The starting design is a minibinder of 70 residues with this sequence: PAIRESENRNYKIEIEKIGNNALARVFDYKGNELLPILVKRIDGKYRADLRKLPRGVRIFILQKAKELLQ

It sits against a C2 domain-containing protein from Brassiceae, represented by this sequence, which may be a single domain: MVWYGYCDDEPDTFISFDPVFTDTQHNLKNPNFSFVFDFELVYRRAPEPNSDSDSDEDLEDLCNLETRIVRQTHEFDRDWLIGGDREQIQANVFQILKMIQVPSYSDIVYTLTFKIFDLKKRESECDSPVIERIRVEIDVIVPRFPGDNDDVDM

Here is the predicted structure of the unmutated complex.
């Protein structure tokens, strides 16, 4: 099989995945029955770069982007989230992204799948610290917000 | 002030507030650190040398620096 080229037409995305551990020492040999996720979805509207091919954009314009932030908290059963193999975890990531209304861009799917699989490995180890919650920030840099009047019929 | 770590397939970015500045450490997908970037806040404006980074990375660093330095 020969792979040629890839389409780099998806928006730029950045993800932080930050487990928050409990500060108690009564640990916690009992694994979590579920994981609490705090999602912060940050959409930043970048102007389209088509106005001028000059390489120097004004930093103040890039500092003052229109931003839309949505925060959601969800709880996922342990066995559902990390109980399956890598392929099942990826399928769950697609379902999570649909639930929180985030497009399944490849970098988002890849990064979340990797982070949850790493969580699975960590949770199989003895004496791992107990996770109180997981904070996930998903930053998406787009020329237009999802759901805005992208529809031309109006 | 906690170090904020964000990543995608091509980059890992760590951003830390240092005084009135934000230090961005950028790592490629192999883990090699590129030159760190200091985002300075001077007279209410942001100054940084971001010319060698892709536009999306520049935007992300500036937005996070602004959030840290407000």
């Amino acid at each position: 099989m020969v792979w040629y080229g890839y389409c780099d037409d998806e928006p730029d995305t950045f993800i932080s995945f930050d487990p928050v551990f409990t500060d108690t020492q009564h640990n916690l040999k009992n694994p979590n029955f579920s994981f609490v996720f705090d999602f912060e979805l940050v959409y930043r509207r970048a102007p389209e770069p088509n106005s001028d091919s000059d390489s120097d954009e004004d930093l103040e314009d890039l500092c003052n982007l229109e931003t839309r932030i949505v925060r959601q908290t969800h709880e996922f059963d342990r066995d559902w989230l990390i109980g399956g193999d890598r392929e099942q975890i990826q399928a769950n990531v697609f379902q999570i992204l649909k639930m929180i209304q985030v497009p399944s861009y490849s970098d988002i799917v890849y990064t979340l799948t990797f982070k949850i699989f790493d969580l699975k490995k960590r949770e199989s180890e003895c004496d791992s610290p107990v996770i109180e919650r997981i904070r996930v920030e998903i930053d998406v840099i787009v020329p237009r917000f999802p759901g805005d009047n992208d529809d031309v019929d109006m | 002030p906690a170090i904020r770590e964000s990543e995608n397939r091509n980059y890992k970015i760590e951003i830390e507030k240092i005084g009135n500045n934000a230090l961005a450490r950028v790592f490629d997908y192999k883990g090699n650190e590129l030159l760190p970037i200091l985002v300075k806040r001077i007279d209410g404006k942001y100054r940084a040398d971001l010319r060698k980074l892709p536009r999306g990375v520049r935007i992300f660093i500036l937005q996070k620096a602004k959030e840290l330095l407000q």

The binder's first strand pairs with target Ile15, and the following loop rests on target Asp107 and Tyr110. Its helix spans target Phe14, Arg44, Leu62 and Cys63, while its fifth strand meets target Glu60. All structures and binding outcomes here come from computation, not measurement. Residues belong to the binder unless marked as the target's.

Problem: Were the binder to carry glutamate in place of Arg9, how would it fare against the starting design?

Solution: Likely far worse. In the loop, Arg9 forms a salt bridge with target Asp107, lies against target Tyr110 and hydrogen-bonds to the backbone of target Ser106. The variant cannot be placed reliably, but glutamate plausibly turns attraction into repulsion. Arginine stays.

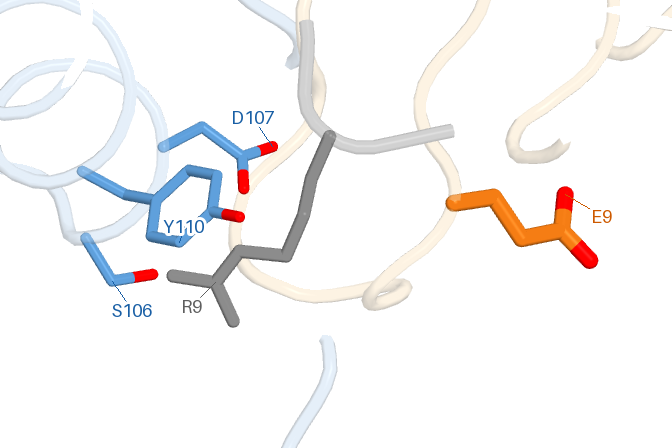
Glutamate (orange) in place of Arg9 (gray), overlaid on the earlier pose, with target Ser106, Asp107 and Tyr110 (blue). Throughout, dashed lines are the polar contacts of just the one model drawn; a bond that most other predictions lack is treated as absent in the text.

Problem: Assess whether threonine in place of Asn8, phenylalanine in place of Ala48 and tyrosine in place of Phe60 damage binding.

Solution: They do; predicted binding suffers greatly. Strand residue Asn8 hydrogen-bonds to the backbone of target Thr13, helix residue Phe60 rests on target Phe14 and Asp139, and loop residue Ala48 grazes target Leu59. No dependable structure emerges, and no single mutation can be blamed. All are dropped.

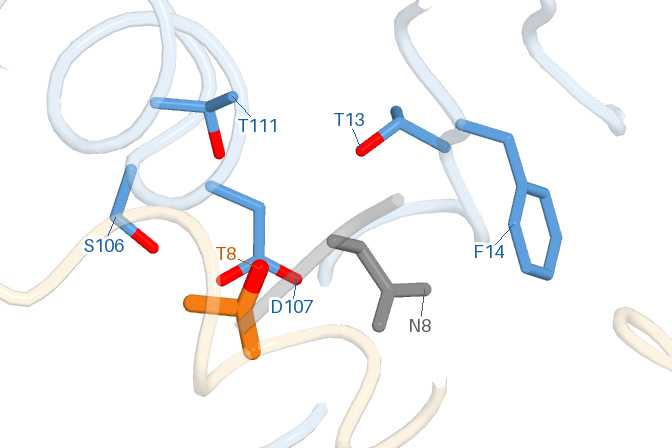
Threonine in place of Asn8, overlaid on the earlier pose, with target Thr13 and Phe14.

Problem: Does lysine in place of Gln63 weaken binding?

Solution: Yes, sharply, in the prediction. From the helix, Gln63 hydrogen-bonds to target Arg44 and the backbone of target Leu62 and Cys63. The variant's placement is uncertain, but lysine's side chain cannot accept hydrogen bonds and may repel that arginine. Glutamine stays.

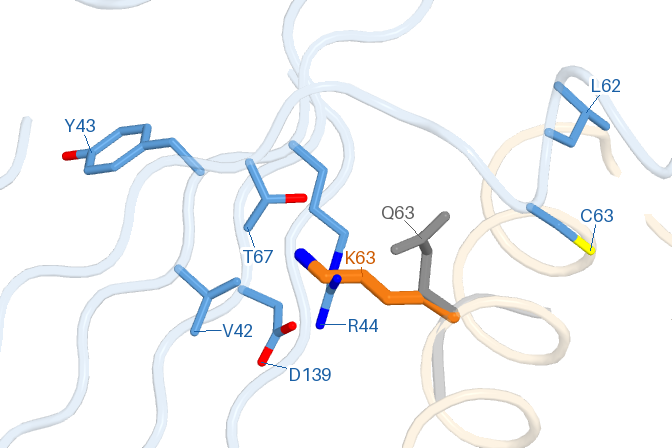
Lysine in place of Gln63, overlaid on the earlier pose, with target Arg44, Leu62 and Cys63.

Problem: Would lysine in place of Arg9 tighten or loosen the grip on the target?

Solution: Tighten it, the model predicts. Lysine still lies against target Asp107 and Tyr110, trading the salt bridge for a backbone hydrogen bond to that aspartate. Arg55 and Ile59 also gain contact with target Pro47. A smaller positive group may fit better here. This becomes the best design so far.

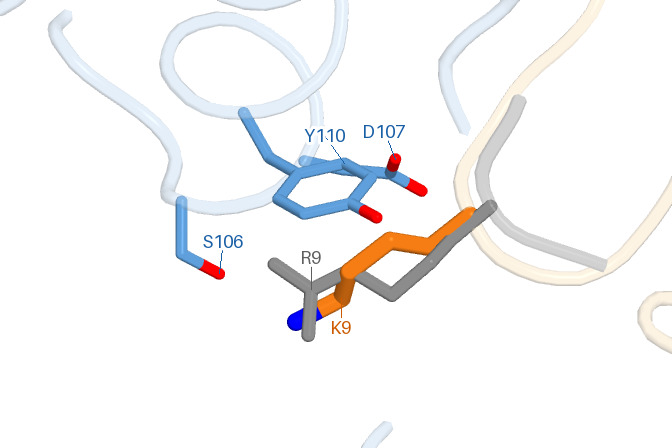
Lysine in place of Arg9, with target Ser106, Asp107 and Tyr110.

Problem: Any binding penalty from aspartate in place of Glu7, glutamate in place of Arg55 and valine in place of Phe60?

Solution: Yes, a large predicted penalty. Strand residue Glu7 and helix residue Arg55 form salt bridges with target Lys115 and Glu57, respectively, and Phe60 covers target Phe14. Shorter reach, reversed charge or lost bulk could each matter, but no trustworthy structure results. None is kept.

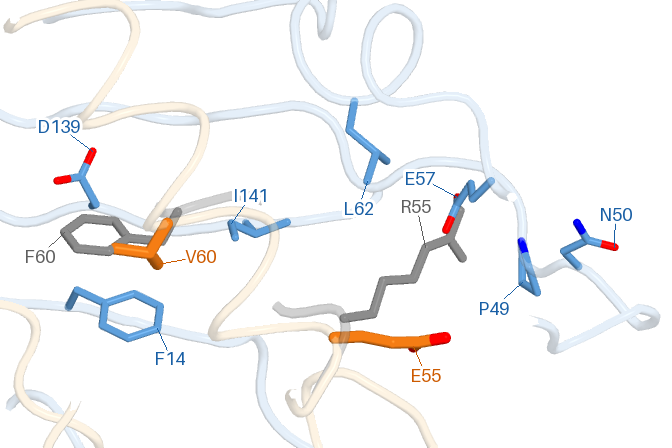
Glutamate in place of Arg55 and valine in place of Phe60, overlaid on the earlier pose, with target Phe14 and Glu57.

Problem: With valine in place of Ser6, how would the binder compare with the best design so far?

Solution: Likely worse. Serine only brushes the target's strand, whereas valine presses on target Phe14 and Ile15. Added contact does not explain the loss, though a branched side chain may crowd the paired strands. Serine stays.

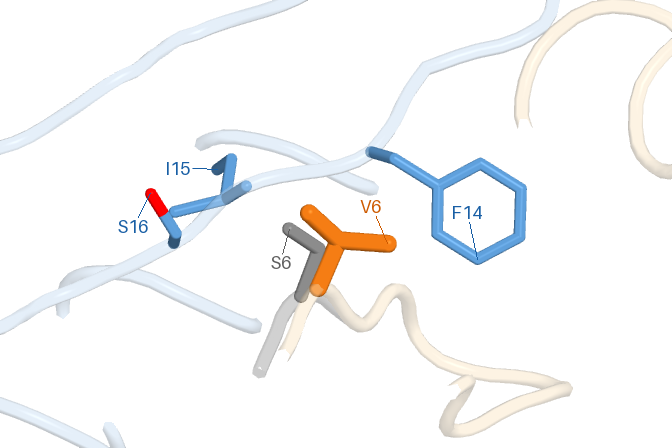
Valine in place of Ser6, with target Phe14, Ile15 and Ser16.

Problem: Assess whether aspartate in place of Glu5, alanine in place of Tyr29 and tyrosine in place of Lys45 damage binding.

Solution: They do; computed binding falls steeply. Beforehand, Glu5 skims the target from the first strand, loop residue Tyr29 touches target Trp3, and fifth-strand Lys45 meets target Glu60. Losing aromatic contact or positive charge might hurt, but the variant finds no convincing position and is dropped.

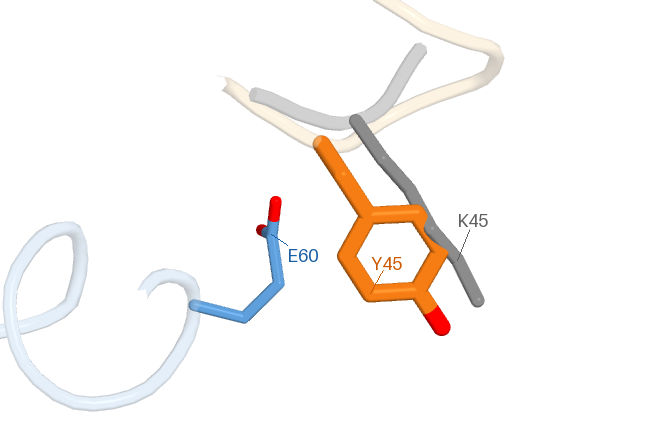
Tyrosine in place of Lys45, overlaid on the earlier pose, with target Glu60.

Problem: Does histidine in place of Arg55 weaken binding?

Solution: Yes, a large loss is predicted. Arg55 leans on target Pro47 and pairs with target Glu57. The new arrangement is unresolved, but histidine, shorter and mostly neutral, probably cannot sustain that salt bridge. Arginine stays.

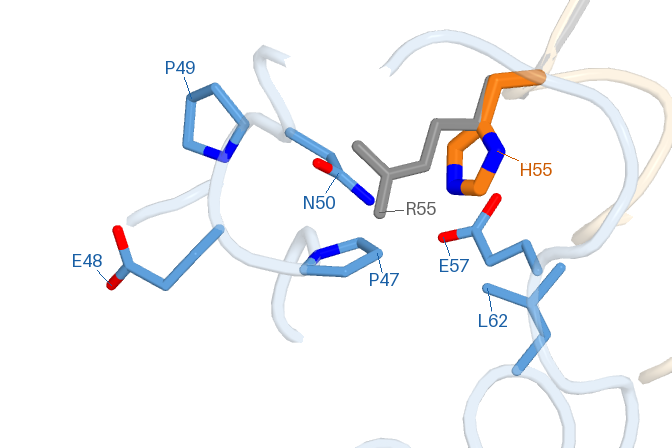
Histidine in place of Arg55, overlaid on the earlier pose, with target Pro47 and Glu57.

Problem: Would lysine in place of Glu5 tighten or loosen the grip?

Solution: Tighten it greatly, as modelled. Either residue only grazes target Ile15 and Ser16, and Arg55 shifts from target Pro47 to target Pro49, so contacts explain little. Positive charge may simply suit this acidic target. Lys5 is carried forward.

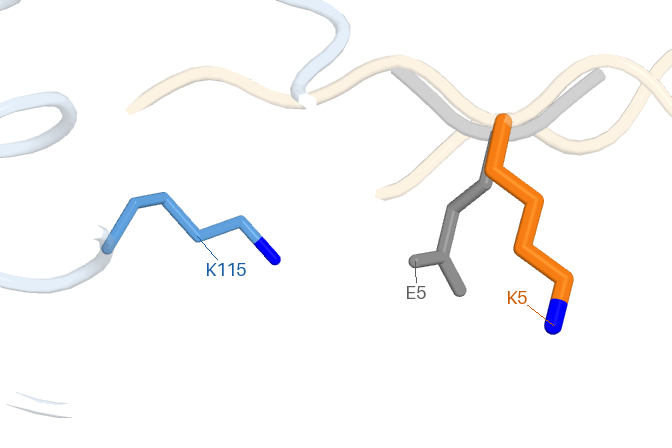
Lysine in place of Glu5, with target Lys115.

Problem: Any binding penalty from proline in place of Lys9?

Solution: Yes, a heavy one is expected. Proline still touches target Asp107 and Tyr110, but the backbone hydrogen bond disappears. Its rigid ring and lack of charge probably suit this loop poorly. Lysine stays.

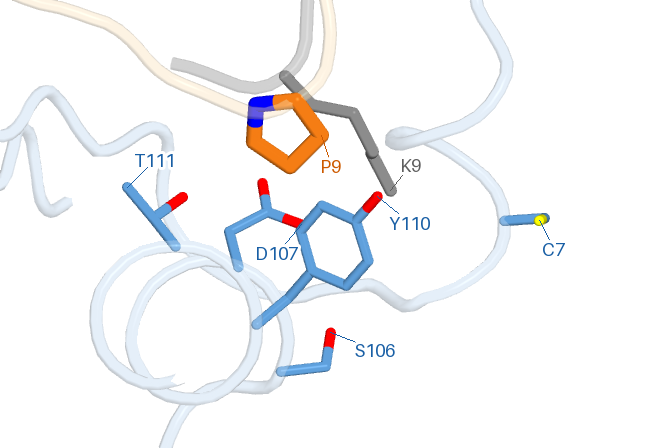
Proline in place of Lys9, with target Asp107 and Tyr110.

Problem: How would a variant with serine in place of Pro1, glycine in place of Ser6 and glutamate in place of Lys40 fare against the best design so far?

Solution: Likely better. Positions 1 and 40 make no lasting target contact before or after, and glycine, like serine, only skims the target's strand. Lys64 gains a salt bridge with target Asp139, and Ile59 replaces Gln63 against target Leu65. Credit cannot be divided, and all three mutations are carried forward.

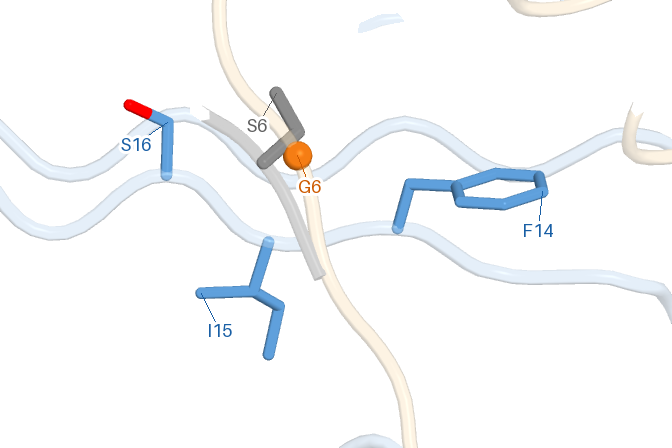
Glycine in place of Ser6, with target Phe14, Ile15 and Ser16.

Problem: Assess whether glutamine in place of Asn8 damages binding.

Solution: It does; modelled binding suffers badly. Glutamine keeps contact with target Phe14 but loses target Asp107 and the hydrogen bond to the backbone of target Thr13. Its extra carbon probably misplaces the amide. Asparagine stays.

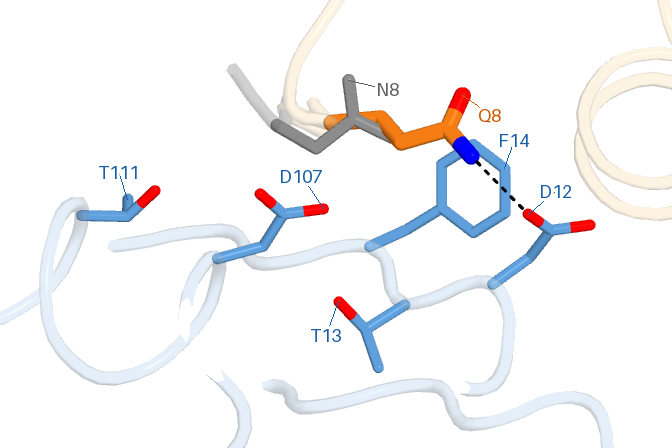
Glutamine in place of Asn8, with target Thr13, Phe14 and Asp107.

Problem: Do glutamate in place of Lys5, serine in place of Gly6 and alanine in place of Gly56 weaken binding?

Solution: Yes, they are predicted to. Positions 5 and 6 remain in light contact, while alanine in the helix settles against target Asp12, which glycine only brushes. Lys64 loses its salt bridge with target Asp139. Undoing Lys5 is a plausible cause, given its effect alone. None is kept.

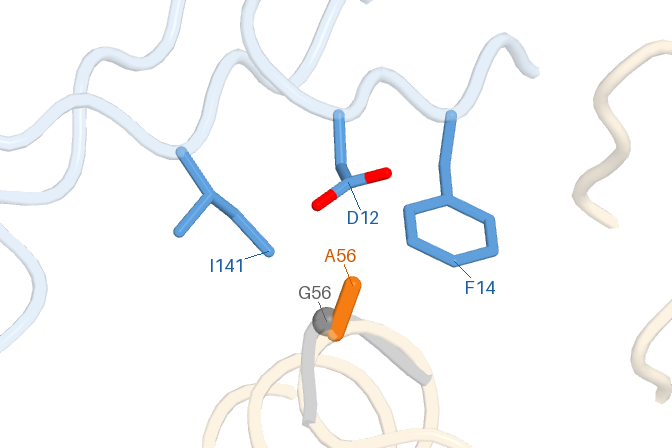
Alanine in place of Gly56, with target Asp12, Phe14 and Ile141.

Problem: Would histidine in place of Lys45, leucine in place of Arg47 and leucine in place of Lys66 tighten or loosen the grip?

Solution: Loosen it markedly, by prediction. In the fifth strand, position 45 and neighbouring Tyr46 let go of target Glu60, while position 47 still grazes target Leu59. In the helix, leucine touches target Cys63 but lacks lysine's hydrogen bonds to that backbone and target Asn64. These polar links probably matter, though their effects are not separated. The variant is dropped.

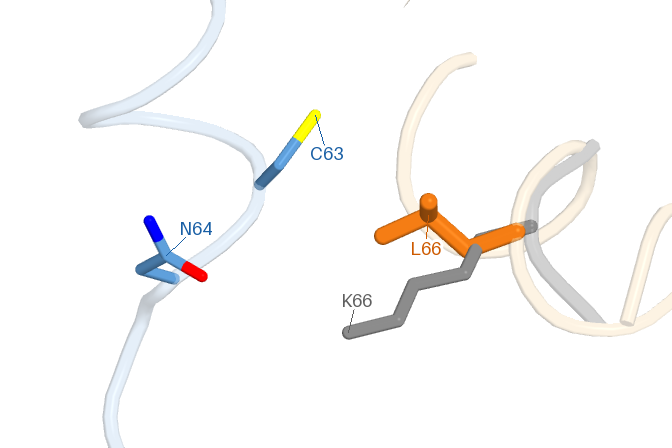
Leucine in place of Lys66, with target Cys63 and Asn64.

Problem: Any binding penalty from phenylalanine in place of Lys9?

Solution: Yes, a severe computed penalty. The binder shifts, and position 9 leaves target Asp107 and Tyr110 to brush target Gly5 and Tyr6. Despite new contacts there, Glu7 loses its backbone pairing with target Ile15 and its salt bridge with target Lys115. A bulky, uncharged ring seems ill suited to the original site. Lysine stays.

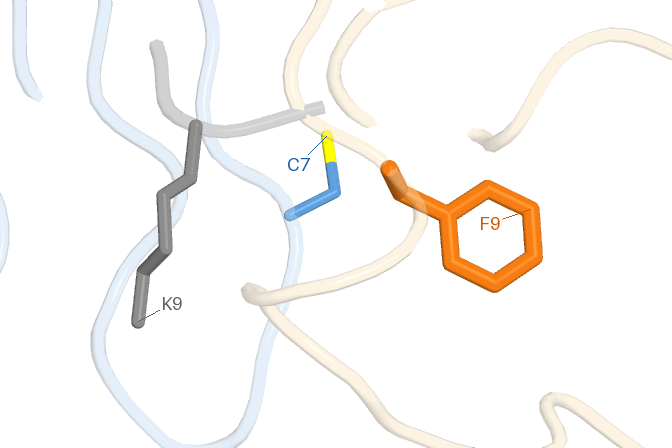
Phenylalanine in place of Lys9, with the earlier binder overlaid on the new pose and target Cys7 drawn.

Problem: Were the binder to carry only alanine in place of Gly56, how would it compare with the best design so far?

Solution: Likely on par. Alanine makes firmer contact with target Asp12 and Phe14, perhaps offsetting the lost salt bridge between Lys64 and target Asp139. This suggests that the earlier loss involving Ala56 stems from positions 5 and 6, singly or together. Glycine stays.

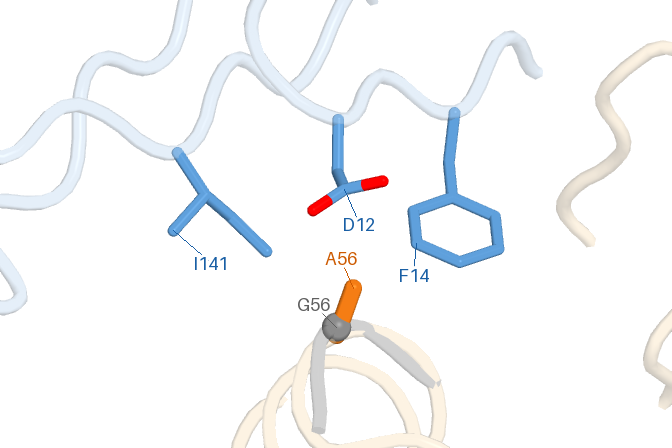
Alanine in place of Gly56, with target Asp12, Phe14 and Ile141.

The best design overall carries Ser1, Lys5, Gly6, Lys9 and Glu40, and is predicted to bind far better than the start, through a confidently modelled interface: SAIRKGENKNYKIEIEKIGNNALARVFDYKGNELLPILVERIDGKYRADLRKLPRGVRIFILQKAKELLQ

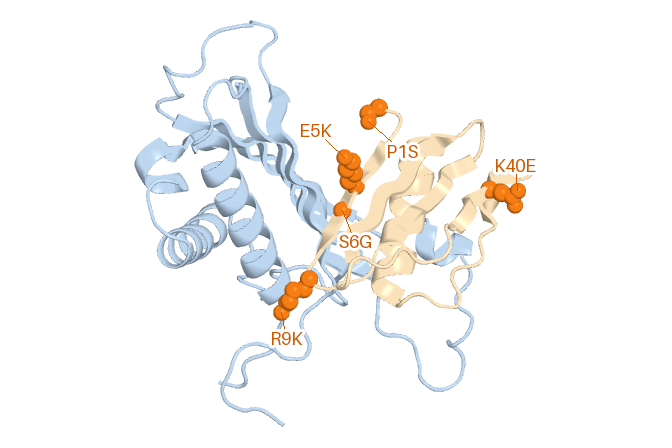
The final complex, with the target pale blue, the binder pale orange and side chains that differ from the start as orange spheres.

The predictions favor a binder whose first strand pairs with the target's, with Glu7 reaching target Lys115 and the short amide of Asn8 bonding to target Thr13. They prefer lysine at positions 5 and 9 and, less certainly, a very small residue at 6. Along the helix, hydrophobic Val57, Ile59, Phe60 and Leu62 cover target Phe14, Leu62 and Ile141, while Arg55, Gln63, Lys64, Lys66 and Glu67 supply salt bridges and hydrogen bonds. Lys45 and Tyr46 hold target Glu60.

They disfavor glutamate, proline or phenylalanine at 9, valine at 6, a longer amide at 8, histidine at 55 and lysine at 63. Positive charge appears to suit this acidic target in places, but not where Gln63 meets target Arg44.